A surface that mixes charged and nonpolar side chains poses a double problem: a binder must cover the nonpolar atoms without stranding the charges away from water or a partner. The target here, a bacterial DUF4160 domain-containing protein, presented such a surface, largely helical, with glutamates and an arginine set among aliphatic residues. The binder was a nanobody, numbered sequentially along its chain rather than by an antibody convention.

Target sequence: MTRLHHNRNWKIEVFGREHGIPHFHLRWPDGRASIAIETLEVIIGNPPTIIIAEAREWAEINRERLWSAWHELNRR

Starting nanobody: QVQLQESGGGLVQPGGSLRLSCAASGTIDDTFFMGWYRQAPGKERELVASINPYGETNYAESVEGRFTISRDNVKNTLYLQMNSLKPEDTAMYYCRDFITMSWGQGTQVTVSS

Predicted structure:
């Protein structure tokens, strides 16, 4: 697991040995979600509106870091 | 649920300026979180600038100091002031709502002599 970003309200993490399409995990105090790296659509979870929008902005700015972390942790 | 319409594109000489507008309509939330993207021929769409509900802005390195994003919450309109335009700024420009993931139709900016 690599924590790519965090603040007081939410965190972005990428895990190894994952199944399915490339994704990251979005965590906040009351829950978590899985977000597709390519489309930024919510796969699993129900993140608050502002939290998912902030995470999407971060993800667009940091696309290369997200893809690098996914490939590093999920390579064969 | 939100509809976005860009305007203000055109042909301009290097060093010139343009102001893009993006009118938002439909189901509009007061949590207005939007950005401008651009796509040059043969390239992927890239984020150029964004503005969050608190008025905080982010810019791509390639445009920082030259472009200014802003919004008018009364008119539900997003703006991009583009100064010191360069040929490499030539692209189709799109606005996007980060809450609904909606895109506008785009407006062309062409910078050439």
């Amino acid at each position: 697991m690599t924590r790519l970003h965090h603040n007081r309200n939410w965190k972005i993490e990428v895990f190894g040995r994952e199944h399915g399409i490339p994704h990251f995990h979005l965590r906040w105090p009351d829950g978590r979600a899985s977000i597709a790296i390519e489309t930024l659509e919510v796969i699993i979870g129900n993140p608050p509106t502002i939290i998912i929008a902030e995470a999407r902005e971060w993800a667009e700015i940091n696309r290369e870091r997200l893809w690098s972390a996914w490939h590093e942790l999920n390579r064969r | 649920q939100v509809q976005l319409q860009e305007s203000g594109g055109g042909l301009v000489q290097p060093g010139g300026s343009l102001r893009l507008s993006c009118a938002a309509s439909g189901t509009i939330d007061d949590t207005f979180f939007m950005g401008w993207y651009r796509q040059a021929p043969g390239k992927e769409r890239e984020l150029v600038a964004s503005i969050n509900p608190y008025g905080e802005t982010n810019y791509a390195e390639s445009v920082e100091g030259r472009f200014t994003i802003s919004r008018d919450n009364v008119k539900n309109t997003l703006y991009l002031q583009m100064n010191s335009l360069k040929p490499e700024d030539t692209a189709m420009y799109y606005c996007r709502d980060f809450i609904t993931m909606s895109w506008g139709q785009g407006t062309q900016v062409t910078v050439s002599s």

All structures and effects on binding described here were computed, and none was measured. Each design was made from, and compared with, the best one so far, called the parent. The first parent, the starting nanobody, could not be placed reliably on the target.

## Design 1

The edits F33→N in CDR1 and N58→S in CDR2 gave a predicted loss. An aromatic ring became a polar amide, and a polar side chain was shortened. Neither this design nor the parent had a dependable pose, so no contact could explain the difference.

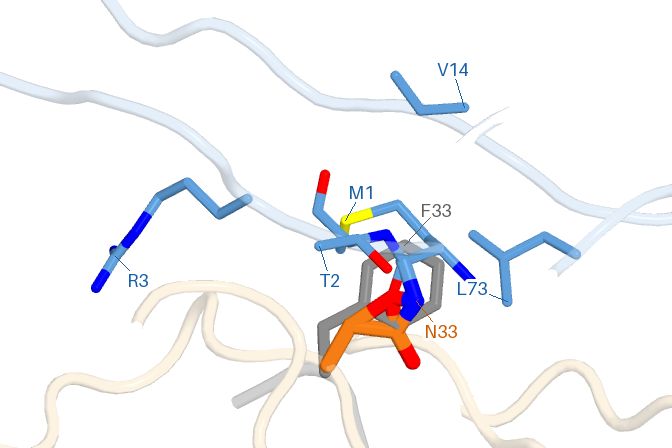
F33→N near target M1, T2, R3, V14 and L73, with the parent laid onto the new pose, the old side chain gray, the new one orange and target residues blue. Each close-up shows one of several predicted models, with close polar atoms joined by dashes; the description keeps to bonds found in a majority of the models.

## Design 2

With R96→L and F98→I, both in CDR3, predicted binding was weaker. The loop gave up a positive charge and a ring for branched aliphatic groups, and its position on the target remained uncertain.

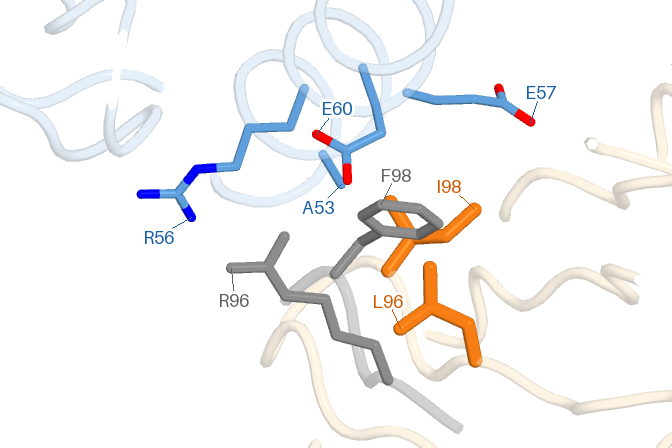
F98→I and R96→L with target A53, R56, E57 and E60.

## Design 3

The calculation disfavored F33→H combined with I99→F. These edits put a more polar ring in CDR1 and added a bulky one to CDR3, without establishing an interface that could be interpreted.

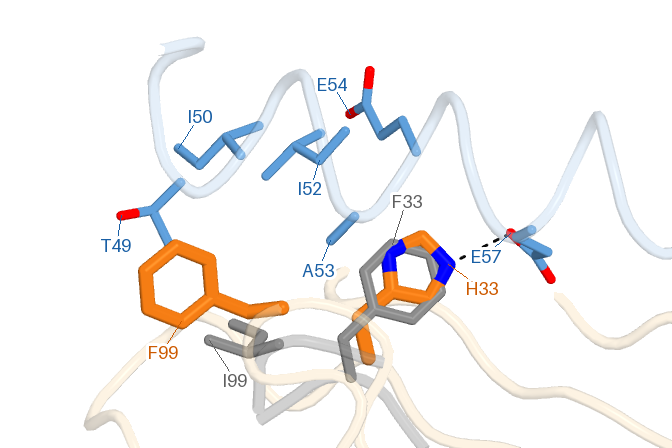
F33→H and I99→F with target T49, I50, I52, A53, E54 and E57.

## Design 4

P53→V with I99→P was predicted to impair binding. Proline restricts the backbone and lacks an amide hydrogen, so removing one from CDR2 and adding one to CDR3 may have altered both loops. The pose was too doubtful to confirm this.

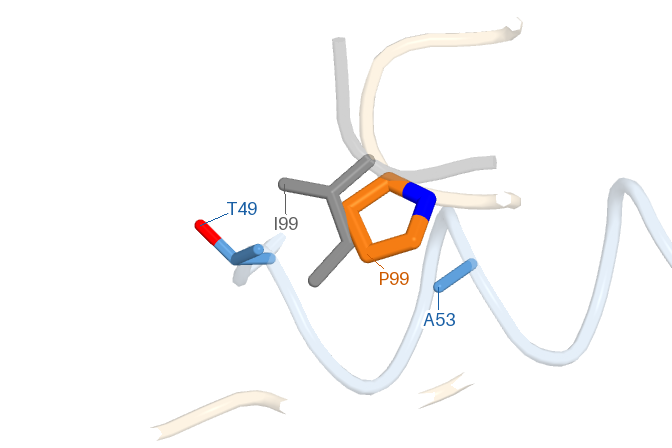
I99→P beside target T49 and A53.

## Design 5

Predicted affinity decreased with F33→I and F98→N. CDR1 and CDR3 each lost an aromatic face, and perhaps useful packing surface, although no trustworthy contacts were available to show it.

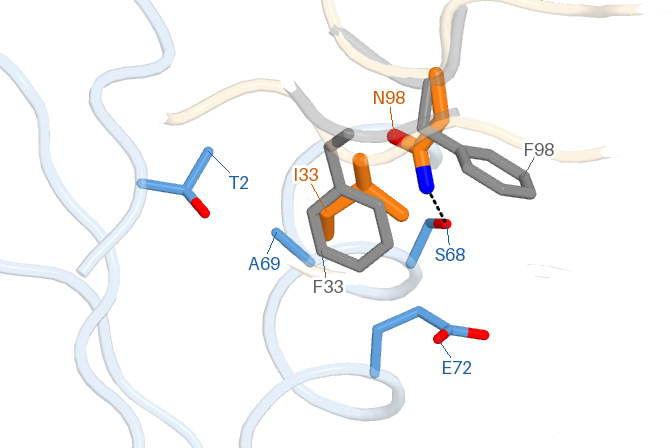
F33→I and F98→N near target T2, S68, A69 and E72, with the parent laid onto the new pose.

## Design 6

Pairing P53→R with R96→L brought a predicted loss. In effect an arginine moved from CDR3 to CDR2, leaving the net charge unchanged and the binding mode still unresolved.

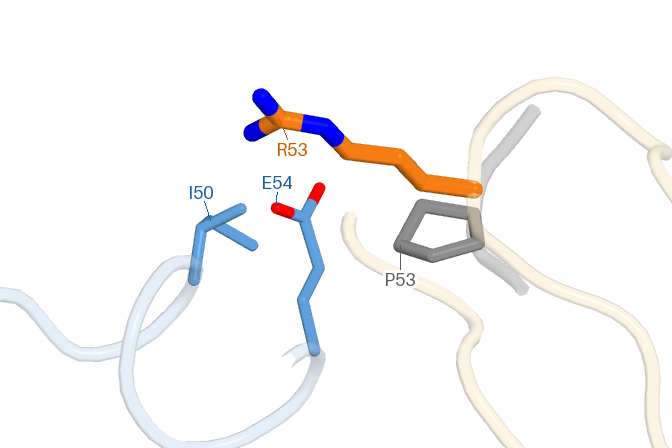
P53→R beside target I50 and E54.

## Design 7

R96→W and M101→W together weakened predicted binding. Tryptophan offers a broad surface for packing, but placing it at both CDR3 positions did not settle the nanobody on the target.

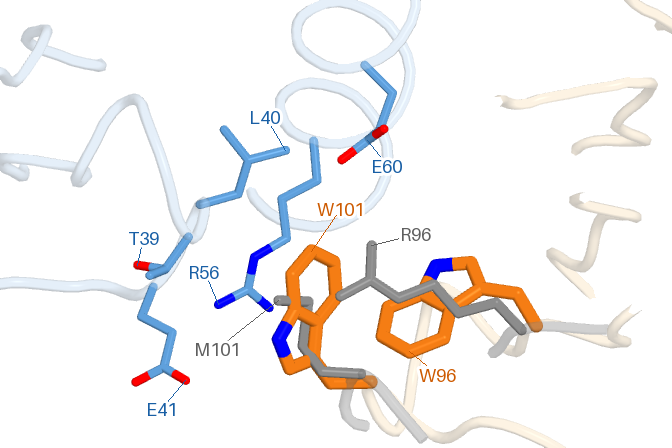
M101→W and R96→W with target T39, L40, E41, R56 and E60.

## Design 8

F33→I with S50→A was disfavored by the calculation. CDR1 lost a ring and CDR2 a hydroxyl, and the uncertain pose offered no explanation. The starting nanobody remained the parent.

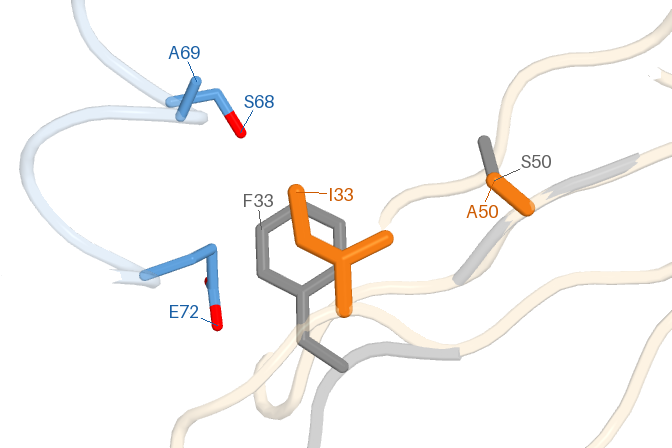
F33→I and S50→A near target S68, A69 and E72, with the parent laid onto the new pose.

## Design 9

N52→M in CDR2 and M101→W in CDR3 produced a large predicted gain. A well-defined pose emerged, in which binder W101 lay against target L40 and R56, while binder M52 grazed target E54 and E57. An indole suits such a spot because it can cover both a leucine and the long side chain of an arginine.

The same tryptophan had not sufficed in design 7, so either the methionine contributed here or replacing binder R96 had been costly there. Both edits were carried forward.

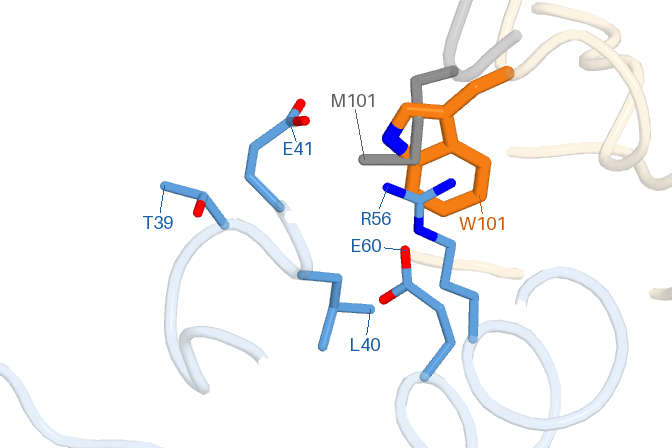
M101→W with target T39, L40, E41, R56 and E60.

## Design 10

Predicted affinity fell sharply with R96→N and I99→S. In the parent, binder R96 just reached target E60, and binder I99 rested on target T49. With shorter polar residues the pose became unreliable, suggesting that CDR3 needed the charge, the nonpolar packing or both.

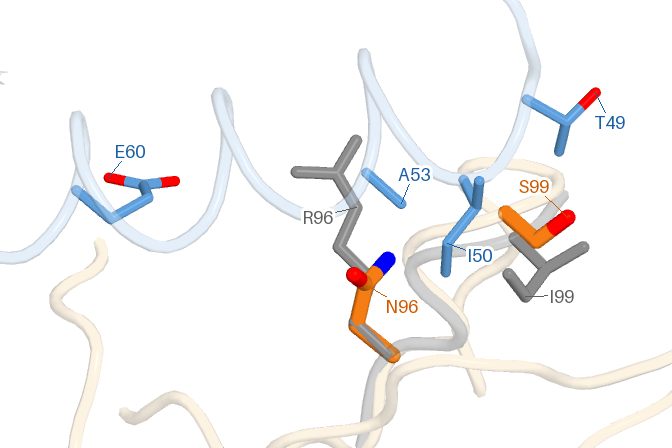
I99→S and R96→N laid onto the parent's pose, with target T49, I50, A53 and E60.

## Design 11

The CDR1 edits D29→S and D30→S were predicted to improve binding. Neither position touched the target consistently before or after, so contacts did not explain the gain. Removing negative charge may have eased longer-range repulsion from the glutamate-rich site. This design became the parent.

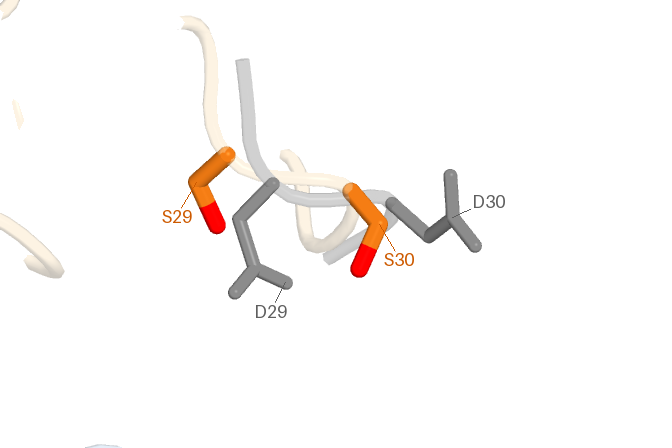
D29→S and D30→S, with no target residue close enough to be drawn.

## Design 12

With Y54→F in CDR2 and W101→L in CDR3, predicted binding was much weaker. Binder Y54 had made no lasting contact, whereas binder W101 had covered target L40 and R56 and hydrogen-bonded to target E41. Leucine is smaller and has no side-chain donor, and the design lost its defined pose. The tryptophan edit was the likelier cause, though it was not tested alone.

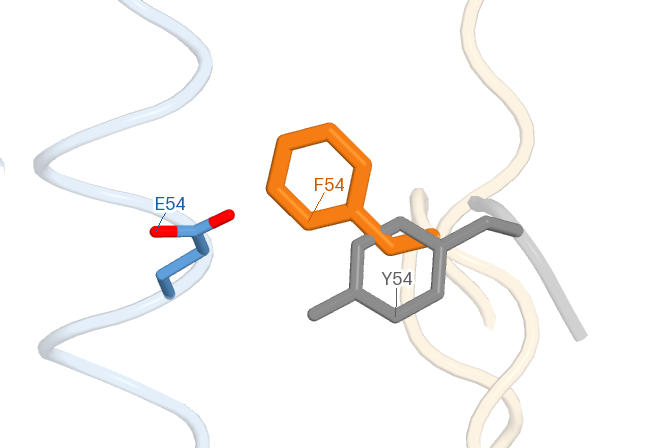
Y54→F laid onto the parent's pose, near target E54.

## Design 13

I28→S, F32→L and F33→M in CDR1, together with E56→R in CDR2, greatly increased predicted affinity. Binder E56 had lacked a steady partner, but the arginine replacing it formed salt bridges with target E54 and E57, plausibly turning repulsion into attraction. Binder F33 had lain across target A53 and those same glutamates. The flexible methionine instead met target I50 and A53, a better match for a nonpolar group. Binder positions 28 and 32 made no steady contact in either form.

Neighboring interactions shifted too. Binder M52 now packed against target A53 and E57, and binder P53 against target I50. Binder L47 left target E60, and the hydrogen bonds from binder N58 to target E57 and from binder W101 to target E41 disappeared. No single edit could be credited, and all four were carried forward.

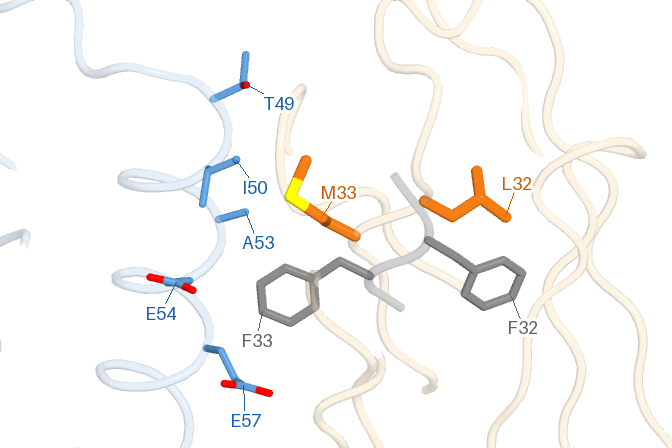
F33→M and F32→L with target T49, I50, A53, E54 and E57.

## Design 14

The calculation strongly disfavored the combination of M33→F, M52→G, F98→W and W101→L. The restored phenylalanine exchanged target I50 for the glutamates E54 and E57, and glycine gave up the packing of binder M52. Binder W98 kept a backbone hydrogen bond to target R56, but its packing moved from target A53, R56 and E57 to E57 and E60. Binder L101 touched target E41 and R56, losing the indole's contacts with target L40 and E60 and its hydrogen bond to the backbone of target T39.

Elsewhere, binder N58 regained its hydrogen bond to target E57, but binder S50 stopped packing there and binder I99 lost its backbone bond to target R56. Several of these changes probably added up.

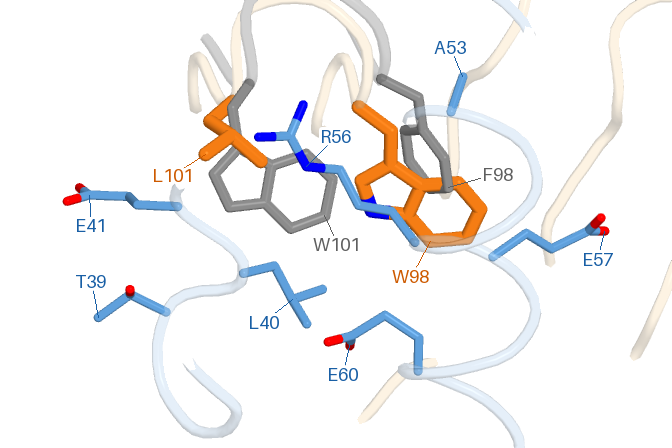
F98→W and W101→L with target T39, L40, E41, A53, R56, E57 and E60.

## Design 15

M52→S and W101→L gave a large predicted loss. Serine did not maintain the methionine's contacts with target A53, E54 and E57, and leucine again reached only target E41 and R56. Binder M33 also shifted from target I50 toward E57. The smaller side chains seemed unable to fill the interface, although their separate costs were unknown.

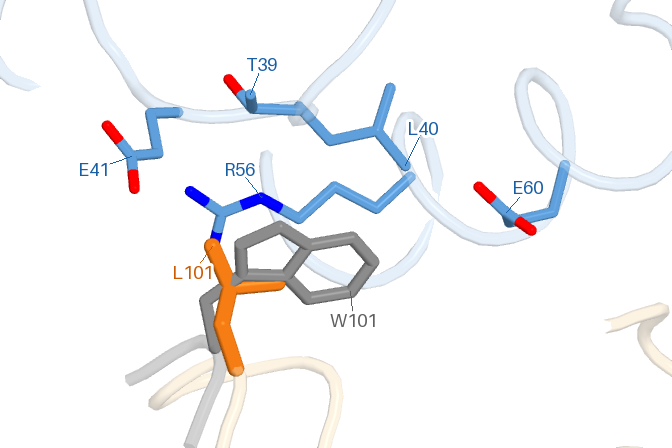
W101→L with target T39, L40, E41, R56 and E60.

## Design 16

S50→A with I99→V was predicted to impair binding. Alanine still touched target E57 but lacked the hydroxyl that had hydrogen-bonded to it. Valine preserved both the packing against target T49 and the backbone bond to target R56. The missing hydroxyl was the more evident explanation, though the shorter valine may also have mattered.

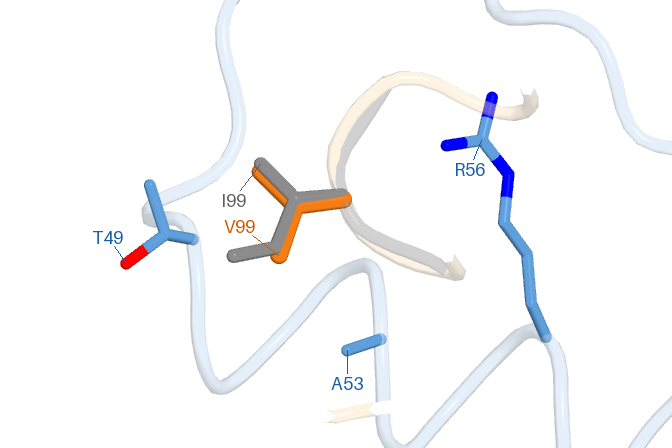
I99→V with target T49, A53 and R56.

## Design 17

After F98→Q and W101→N, predicted binding was far weaker. In the parent, binder F98 covered target A53, R56 and E57, and binder W101 bore on the same arginine. Polar amides probably could not replace these broad faces, and the nanobody no longer had a reliable placement.

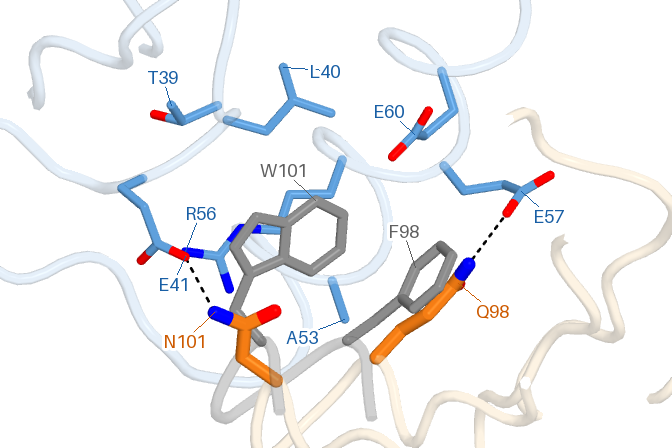
F98→Q and W101→N with target T39, L40, E41, A53, R56, E57 and E60.

## Design 18

S50→R with F98→L caused a steep decrease in predicted affinity. The edits removed the hydroxyl bonded to target E57 and the ring lying on the target helix, and the pose became uncertain. Although arginine complements glutamate in charge, it may have been too large for the serine's place. Its effect could not be separated from that of the leucine.

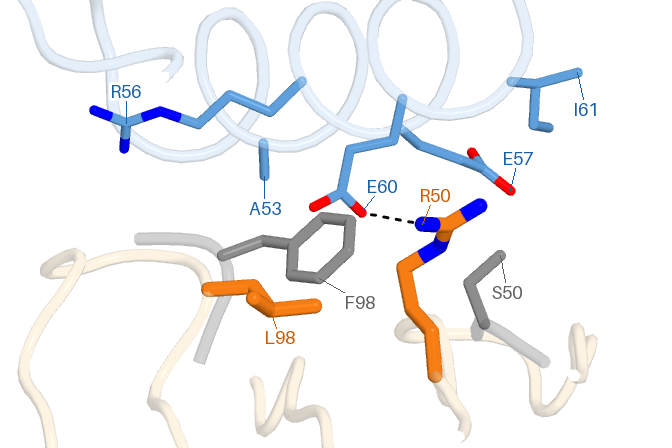
F98→L and S50→R with target A53, R56, E57, E60 and I61.

## What the predictions favored

Design 13 was the best overall, with far stronger predicted binding than the start. It carried I28→S, D29→S, D30→S, F32→L, F33→M, N52→M, E56→R and M101→W.

Final nanobody: QVQLQESGGGLVQPGGSLRLSCAASGTSSSTLMMGWYRQAPGKERELVASIMPYGRTNYAESVEGRFTISRDNVKNTLYLQMNSLKPEDTAMYYCRDFITWSWGQGTQVTVSS

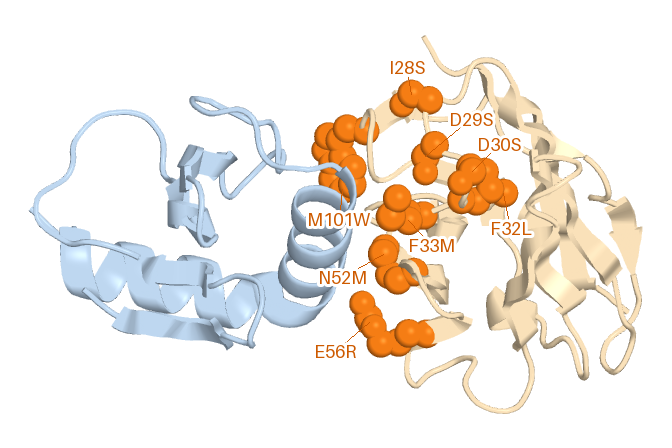
The whole final complex, with the target pale blue, the binder pale orange and side chains that differ from the start as orange spheres.

The predictions favored aromatic side chains around target R56. Binder F98 lay along the helix, while binder W101 reached target L40 and the backbone of T39. The backbones of binder F98 and I99 also hydrogen-bonded to that arginine. Nonpolar side chains at binder M33, M52, P53 and I99 covered the stretch formed by target T49, I50 and A53, and binder N58 rested against target I61.

The acidic residues were best met by positive charges and hydroxyls. Binder R56 paired with target E54 and E57, and the small binder S50 hydrogen-bonded to E57. Target E60 took a salt bridge from binder R96 and a hydrogen bond from the binder's framework Y37.

Because edits always came in groups, the value of each position remained an inference. Within that limit, the calculation argued against acidic residues at binder positions 29, 30 and 56, against shrinking binder M52 or W101, and against the replacements tried at binder S50, R96, F98 and I99.